Tuning a nanobody against a Micrococcales polyketide cyclase family protein

A glutamate projects from a helix at the heart of this site, on a polyketide cyclase/dehydrase/lipid transport protein from Micrococcales. The binder is a nanobody. Every structure and binding outcome here is computed, and nothing has been measured.

Target sequence: MATSSRIPGGRPDGTFRTSVSRSTSLGMEALMGAWTDFAAANEDVRGLIVGDVGVSGTEHRITWRAKGRDGESVVVISEPKRNGTAALVVQHLGAETPERNDEVRELWRTILGDFAGGL

Starting nanobody: EVQLVESGGGVVQPGGSLRLSCAASGSISSDYLMAWYRQAPGKQRELVALIQSSGSSISADSVKGRFTISRVNAKDTVYLQMNSLRPEDTALYYCYMRQRVRGRVVHYWGQGTLVTVSS

Predicted complex (target, then binder):
């Protein structure tokens, strides 16, 4: 039995969360537009989510949400900085094991690298 | 230097339709985005739909399938077609534009047009 009491991303319900982010030169709305187009066409993102994507937001942040398999979910936030640019923040929630959580973290790093490269 | 003028608001019964227009005038760059936001009393201003200069668009969850944002290329005019209107769509609807001018992000808001959906 593993005895680790400090597992990164662990949550009170026994599942795991990871967060990956990337700064961009785009504004909040344009960044979410670009992300939504990319995600609809990207094979890796399509493999991680199930069903329809939802978008909501205010003048302070815009959020893209999707359910994943096995109780997982993905939240992608376009978060403004001073000077009017924004960062894209990806949160993947509900991984059942730390190994799965590490796997999705690395996958999201790759996906965001591909996304940023196409900007 | 950019002015946004909304029109098309009014009073409509539930299930009805309205078409909002936003005409942008002034010095408009090729790198811009337009959007509709709305604000009901006591609530934060929320995103309704956005459209990039490329024609790519997003609608928020709350209006997806009912509202469509579109653009007329020759006139820098953005429309919001609102179908199957509900009482909860009652709000002041704001046209919004964001563009980059010489590396700076500039924001523009219209004065708003009121949509009332009365039962």

Numbering runs sequentially along each chain, without an antibody scheme. That glutamate is target Glu29, surrounded at the start by binder Leu33, Tyr37, Leu50 and Tyr96. In CDR2, binder Ile58 rests on target Met32, Thr36 and Val55, and binder Ser56 hydrogen-bonds to target Asp37. Framework residues Arg45, Leu47 and Asp61 pair their backbones with target Glu59, Gly57 and Val55. This design is the first running best.

In trial 1, the model says p.Leu50Ile/p.Ser56Asp/p.Ile58Asn greatly weakens the interface. No reliable pose emerges, so only the old contacts offer clues. Binder Asn58 would put an amide on a largely nonpolar patch, and binder Asp56 would face the like charge of target Asp37. Either could hurt, as could reshaping binder Leu50. The starting design stays.

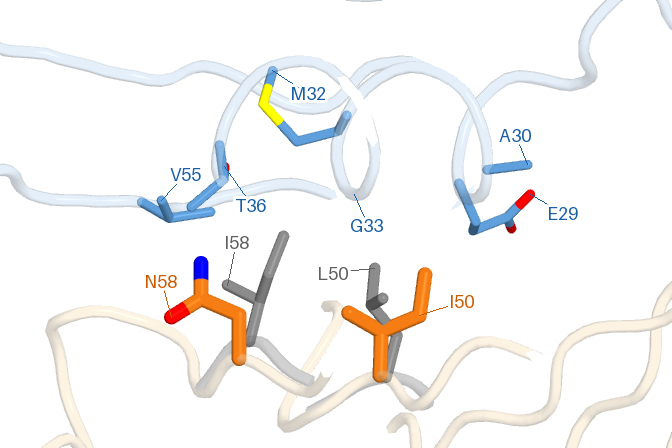
Edits p.Ile58Asn/p.Leu50Ile are overlaid on the earlier pose, with old side chains gray, new ones orange and target residues, including Glu29, Met32, Thr36 and Val55, blue. Dashes in these pictures mark polar contacts in a single prediction; the discussion ignores those that don't recur across predictions.

Engineered into the running best in trial 2, p.Tyr32Lys/p.Val106Glu tightens predicted binding. Neither position touches the target consistently, before or after, although binder Gln52 now settles against target Gly33. The benefit may be indirect, through loop conformation, and cannot be assigned to either edit. Both are carried forward.

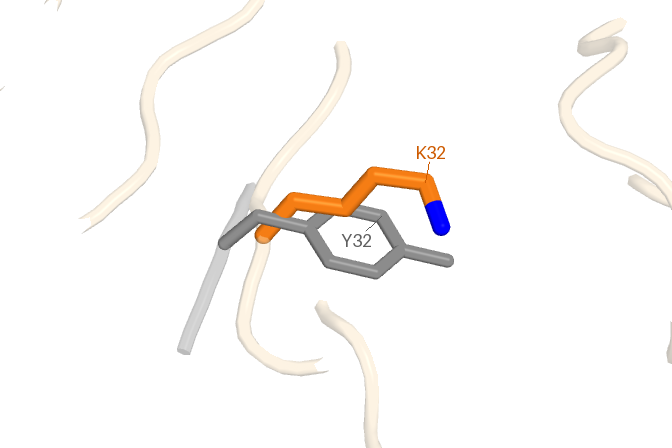
Edit p.Tyr32Lys is shown, with no target residue near enough to draw.

The call for p.Ile58Gly/p.Tyr96Met in trial 3 is that predicted binding is sharply down. The model cannot place this variant with confidence. Glycine removes the side chain that spans target Met32, Thr36 and Val55, while methionine replaces the ring against target Glu29. Either loss could unseat the binder, and neither edit is kept.

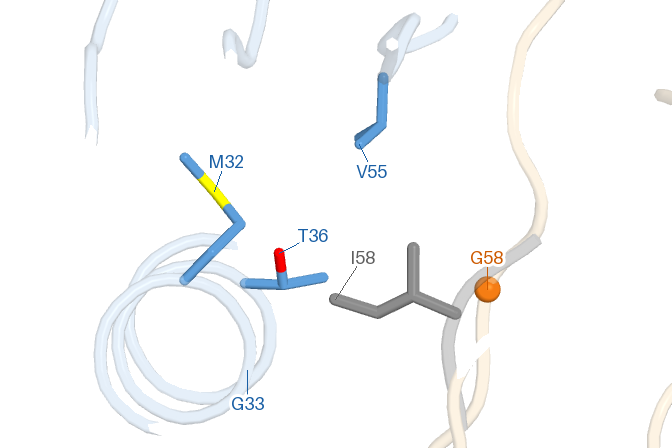
Edit p.Ile58Gly appears beside target Met32, Gly33, Thr36 and Val55.

In trial 4, p.Ile58Asn/p.Ser59Asp/p.Tyr96Phe leaves the nanobody a much weaker predicted binder, and is dropped. The pose is again uncertain. Binder Ser59 only grazes target Val55, and phenylalanine retains a ring for target Glu29, so I suspect the polar replacement of binder Ile58 most, though it is not tested alone.

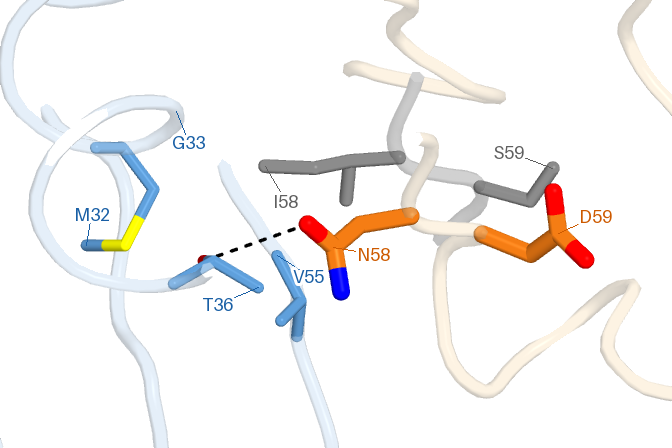
Edits p.Ile58Asn/p.Ser59Asp appear with target Met32, Thr36 and Val55.

Binding-wise, the p.Leu50Tyr/p.Arg98Ile variant of trial 5 is predicted to be impaired. Binder Tyr50 lies against target Glu29 and Gly33 and hydrogen-bonds to their backbones, while binder Ile98 gives up the arginine's contacts with target Gly27 and Gly84. The new hydrogen bonds bring no net gain, perhaps because the ring fits less comfortably than leucine. The running best stands.

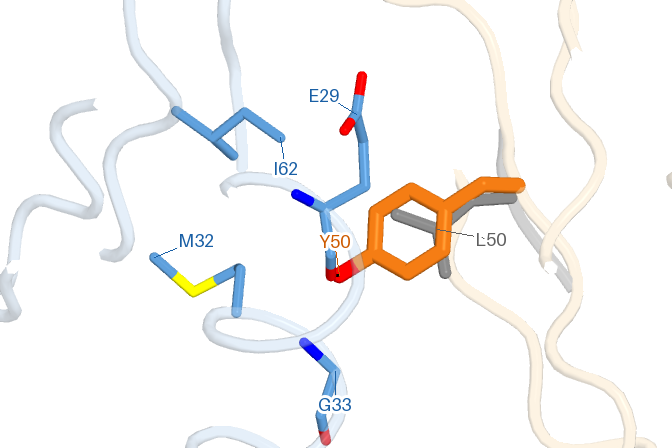
Edit p.Leu50Tyr is drawn among target Glu29, Met32, Gly33 and Ile62.

For trial 6, the model says p.Gln52Tyr/p.Ser56Asn weakens the interface severely. Binder Tyr52 still meets target Gly33, adding a hydrogen bond to its backbone, and binder Asn56 keeps the bond to target Asp37. These contacts do not explain so large a loss. Both edits are discarded.

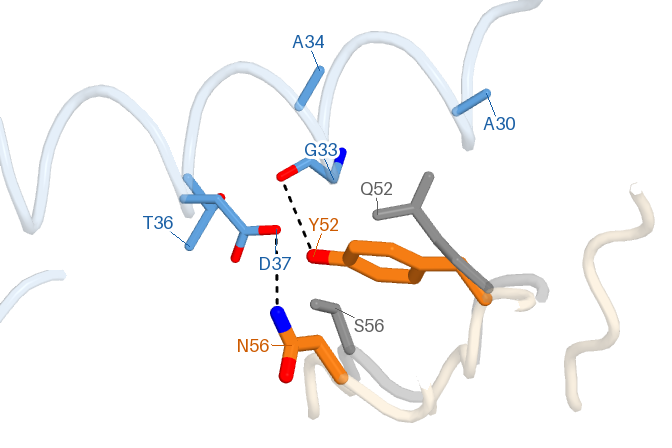
Edits p.Gln52Tyr/p.Ser56Asn lie alongside target Gly33, Ala34, Thr36 and Asp37.

Introduced in trial 7, p.Ile58Leu/p.Arg100Leu roughly preserves predicted binding. Binder Leu58 holds target Thr36 and Val55 but lets go of Met32, and binder Leu100 lacks the arginine's hydrogen bond to the target Ser25 backbone. A similarly sized hydrophobe apparently serves at 58, and that bond seems dispensable here. With no gain, the running best is retained.

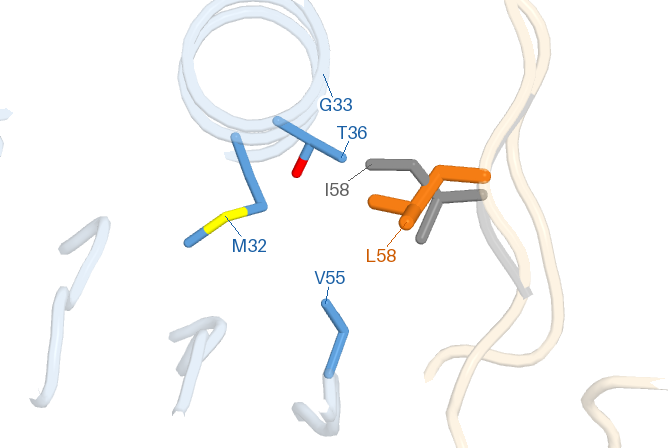
Edit p.Ile58Leu faces target Met32, Thr36 and Val55.

The call for p.Ile58Ala/p.Arg100Gly in trial 8 is a steep fall in predicted binding, so neither edit stays. No dependable pose is found. Since binder Arg100 has just proved replaceable, the likelier cause is that alanine is too small to cover target Thr36 and Val55, though glycine could also loosen CDR3.

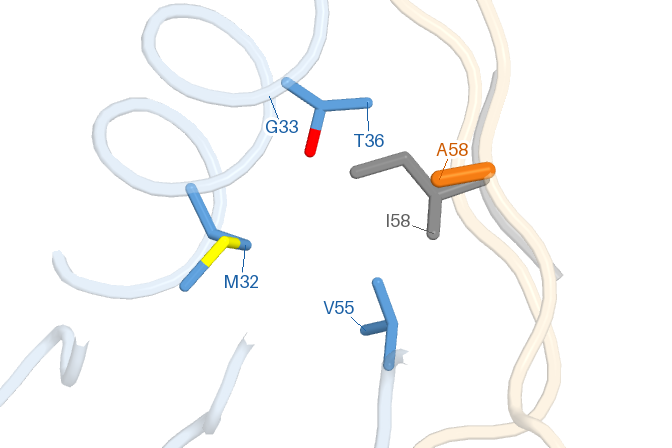
Edit p.Ile58Ala is shown with target Met32, Thr36 and Val55.

In trial 9, p.Leu33Gln/p.Ser56Leu/p.Ile58Thr makes the nanobody a far weaker binder in the model, and is set aside. Its placement is unresolved. More polar groups replace the binder's hydrophobes against target Glu29 and Ala30 and against the target Val55 patch, while leucine cannot hydrogen-bond to target Asp37 as serine does. Each is a plausible mismatch.

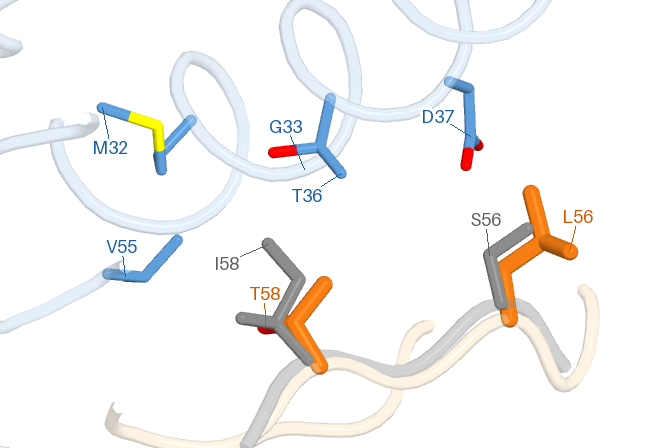
Edits p.Ile58Thr/p.Ser56Leu are overlaid on the earlier pose near target Met32, Thr36, Asp37 and Val55.

As for binding, the p.Leu33Arg/p.Leu50Tyr/p.Tyr96Gly variant of trial 10 is predicted to be badly impaired. All the edited positions lose target Glu29: binder Arg33 retains only target Ala30, binder Tyr50 shifts to target Met32 and Gly33, and the glycine makes no lasting contact. Binder Arg98 forms a salt bridge with the glutamate, but this seems a poor substitute for the lost packing. Nothing is kept.

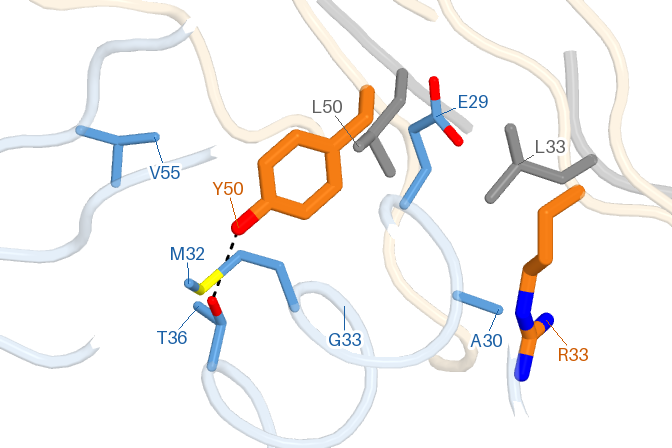
Edits p.Leu50Tyr/p.Leu33Arg appear around target Glu29, Ala30, Met32 and Gly33.

In trial 11, the model says p.Ser56Ala/p.Arg98Tyr strengthens the interface. Binder Tyr98 lies on target Gly27 and Ala30, and its hydrogen bond goes to the Gly27 backbone where the arginine's goes to target Gly84. Binder Ala56 only brushes target Asp37, but binder Gln52 takes up hydrogen bonding there. Binder Tyr96 also gains a bond to target Glu29, and binder Arg100 leans on target Ser25. Any of these shifts may contribute, and the pair joins the running best.

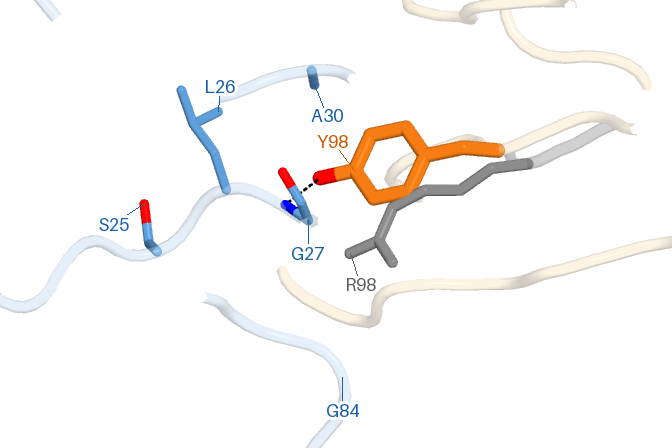
Edit p.Arg98Tyr is drawn with target Ser25, Gly27, Ala30 and Gly84.

Built into that design in trial 12, p.Leu50Glu/p.Tyr98Asn/p.Val105Tyr drastically loosens predicted binding, and is rejected. There is no trustworthy pose. Binder Glu50 would set a carboxylate beside target Glu29, so repulsion is a reasonable guess, and tyrosine may be too bulky where binder Val105 meets target Gly84.

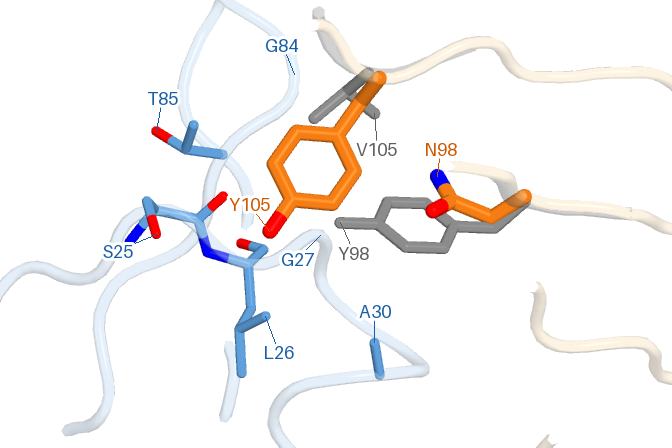
Edits p.Tyr98Asn/p.Val105Tyr are overlaid on the earlier pose by target Gly27, Ala30, Gly84 and Thr85.

The call for p.Lys32Tyr/p.Ala56Ser/p.Tyr98Ser in trial 13 is that predicted binding is up. The first two edits restore starting residues: binder Tyr32 stays off the interface, and binder Ser56 regains its bond to target Asp37. Binder Ser98 loses the tyrosine's contacts, yet binder Val105 now reaches target Gly27 and pairs backbones with target Asn83, while binder Arg100 adds a hydrogen bond to target Ser25. A small residue at 98 probably lets the rest of CDR3 settle closer. This becomes the running best.

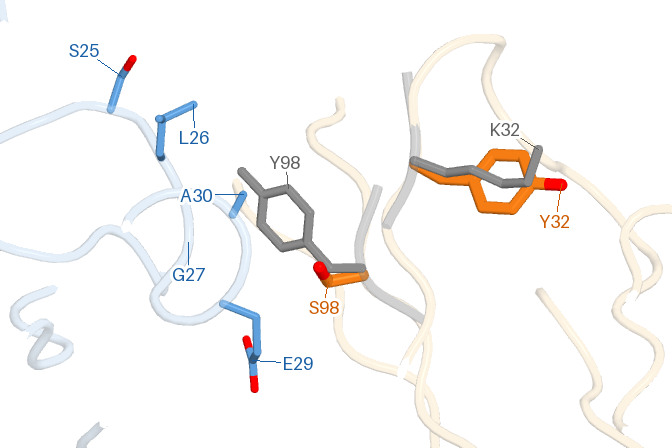
Edits p.Tyr98Ser/p.Lys32Tyr appear with target Ser25, Gly27, Glu29 and Ala30.

In trial 14, p.Leu33Phe/p.Gly103Glu/p.Val105Asn leaves a weaker predicted binder, and is not adopted. Binder Phe33 keeps target Glu29 and Ala30, and binder Glu103 loses only glancing contacts. Binder Asn105 trades the valine's fit against target Gly27, Gly84 and Thr85 for hydrogen bonds to the backbone of target Ser25 and Gly84, and binder Arg100 loses its new bond. That trade looks the likeliest cost.

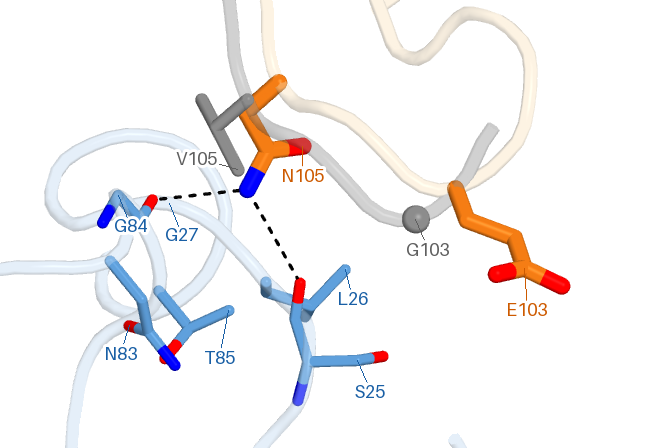
Edits p.Val105Asn/p.Gly103Glu are shown near target Ser25, Gly27, Asn83, Gly84 and Thr85.

Binding-wise, the p.Ser59Phe/p.His107Asn variant of trial 15 is essentially unchanged in the model. Binder position 59 merely skims target Val55 with either residue, and binder Asn107 loses a faint touch on target Gly84. Among other shifts, the backbone bond between binder Val105 and target Asn83 disappears, suggesting it is not essential. The running best remains.

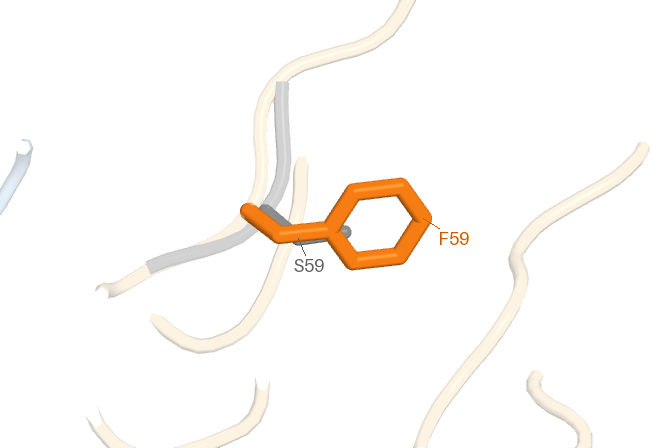
Edit p.Ser59Phe is shown, with no target residue within drawing range.

For trial 16, the model says p.Leu33Val/p.Leu50Tyr/p.Arg104Thr weakens the interface. Binder Val33 keeps the leucine's partners, and binder Arg104 has little contact to lose. Binder Tyr50 again leaves target Glu29 for Met32 and Gly33, and binder Tyr37 stops packing against the glutamate. Every variant with Tyr50 has fared worse, which implicates the ring without isolating it. The edits are dropped.

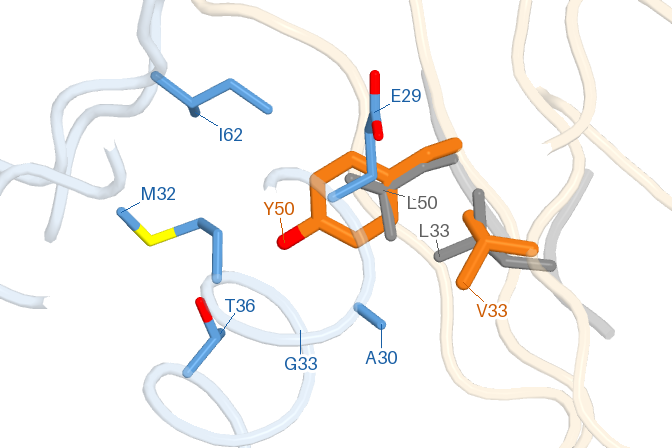
Edits p.Leu50Tyr/p.Leu33Val sit beside target Glu29, Ala30, Met32 and Gly33.

Engineered into the running best in trial 17, p.Ser98Tyr/p.His107Asp loosens predicted binding. Binder Tyr98 recovers target Gly27 and Ala30, while binder Val105 loses target Gly27 and its bond to target Asn83. This mirrors trial 13 and suggests that tyrosine and valine compete for the same surface, although the new charge at binder position 107 may also matter. Neither edit is retained.

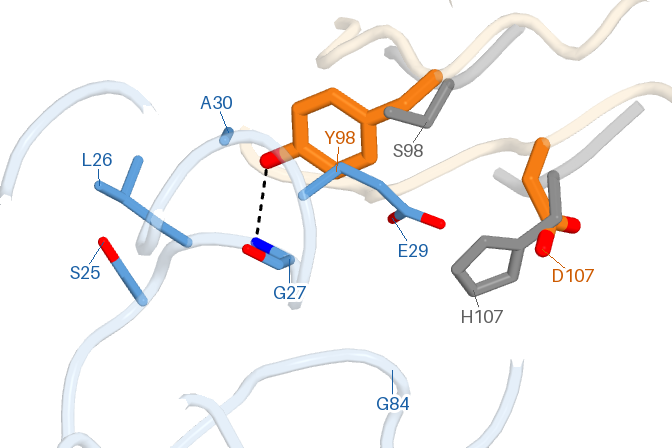
Edits p.Ser98Tyr/p.His107Asp are drawn with target Gly27, Ala30 and Gly84.

The call for p.Ile58Leu/p.Arg104Gln in trial 18 is that predicted binding is about flat. Binder Leu58 now rests only on target Val55, and binder Gln104 gives up a marginal contact with target Asn83. Leucine again seems to supply enough nonpolar bulk, but the running best is not displaced.

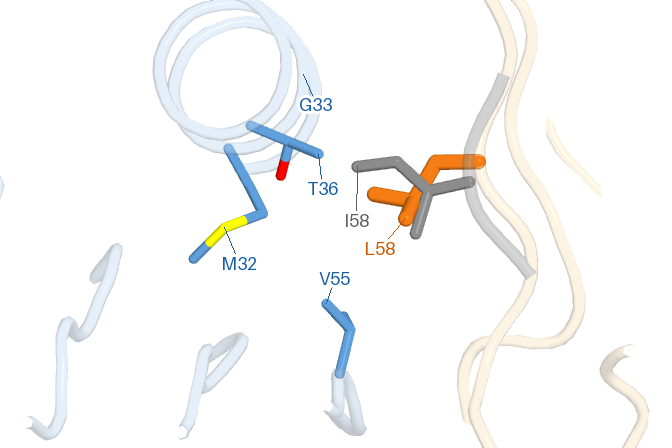
Edit p.Ile58Leu appears against target Met32, Gly33, Thr36 and Val55.

In trial 19, p.Ser98Lys/p.Val105Ala leaves the nanobody a much weaker predicted binder, and is discarded. Binder Lys98 forms a salt bridge with target Glu29, but binder Ala105 loses the valine's whole hold on the target loops, and binder Arg100 sheds a hydrogen bond to target Ser25. As in trial 10, pairing charges with the glutamate apparently cannot repay lost packing.

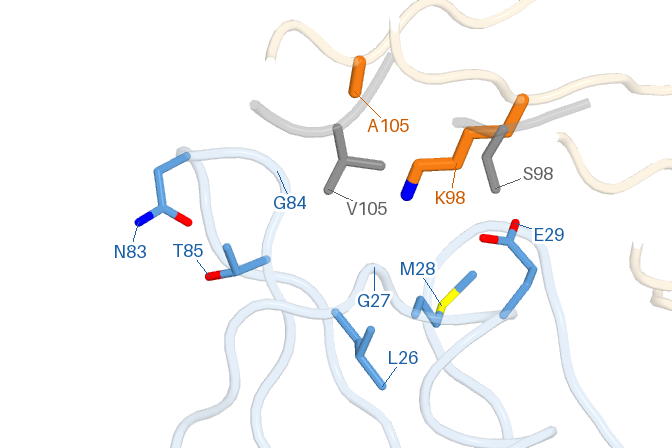
Edits p.Val105Ala/p.Ser98Lys are shown with target Gly27, Glu29, Asn83, Gly84 and Thr85.

The best design overall comes from trial 13. It differs from the start only by p.Arg98Ser/p.Val106Glu, yet is predicted to bind far better, with a confidently modelled interface.

Final nanobody: EVQLVESGGGVVQPGGSLRLSCAASGSISSDYLMAWYRQAPGKQRELVALIQSSGSSISADSVKGRFTISRVNAKDTVYLQMNSLRPEDTALYYCYMSQRVRGRVEHYWGQGTLVTVSS

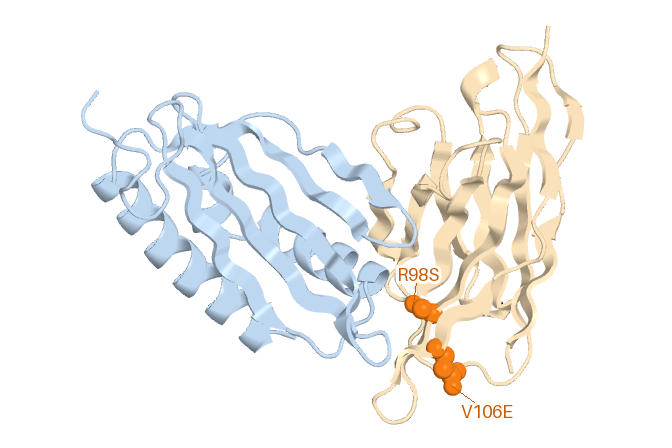
The whole complex shows the target in pale blue and the binder in pale orange, with the p.Arg98Ser/p.Val106Glu side chains as orange spheres.

The predictions favor a binder with a full-sized aliphatic residue at 58, isoleucine or leucine, over the target Val55 patch. Target Glu29 is best enclosed by binder Leu33, Tyr37, Leu50 and Tyr96, with the tyrosines supplying hydrogen bonds, while binder Gln52 and Ser56 offer neutral donors to target Asp37. In CDR3, the favored arrangement is a small Ser98 with Val105 fitted against target Gly27, Gly84 and Thr85. The backbone pairing by binder Arg45, Leu47 and Asp61 is still present, though no edit tests it, and binder positions 59, 100, 104 and 107 each tolerate some change.

Because the edits come in groups, these preferences remain inferences. On that footing, the predictions argue against small or polar residues at binder position 58, tyrosine or an acid at 50, enlarging 52 and 56 together, replacing Val105, and giving up snug packing for an extra hydrogen bond or salt bridge.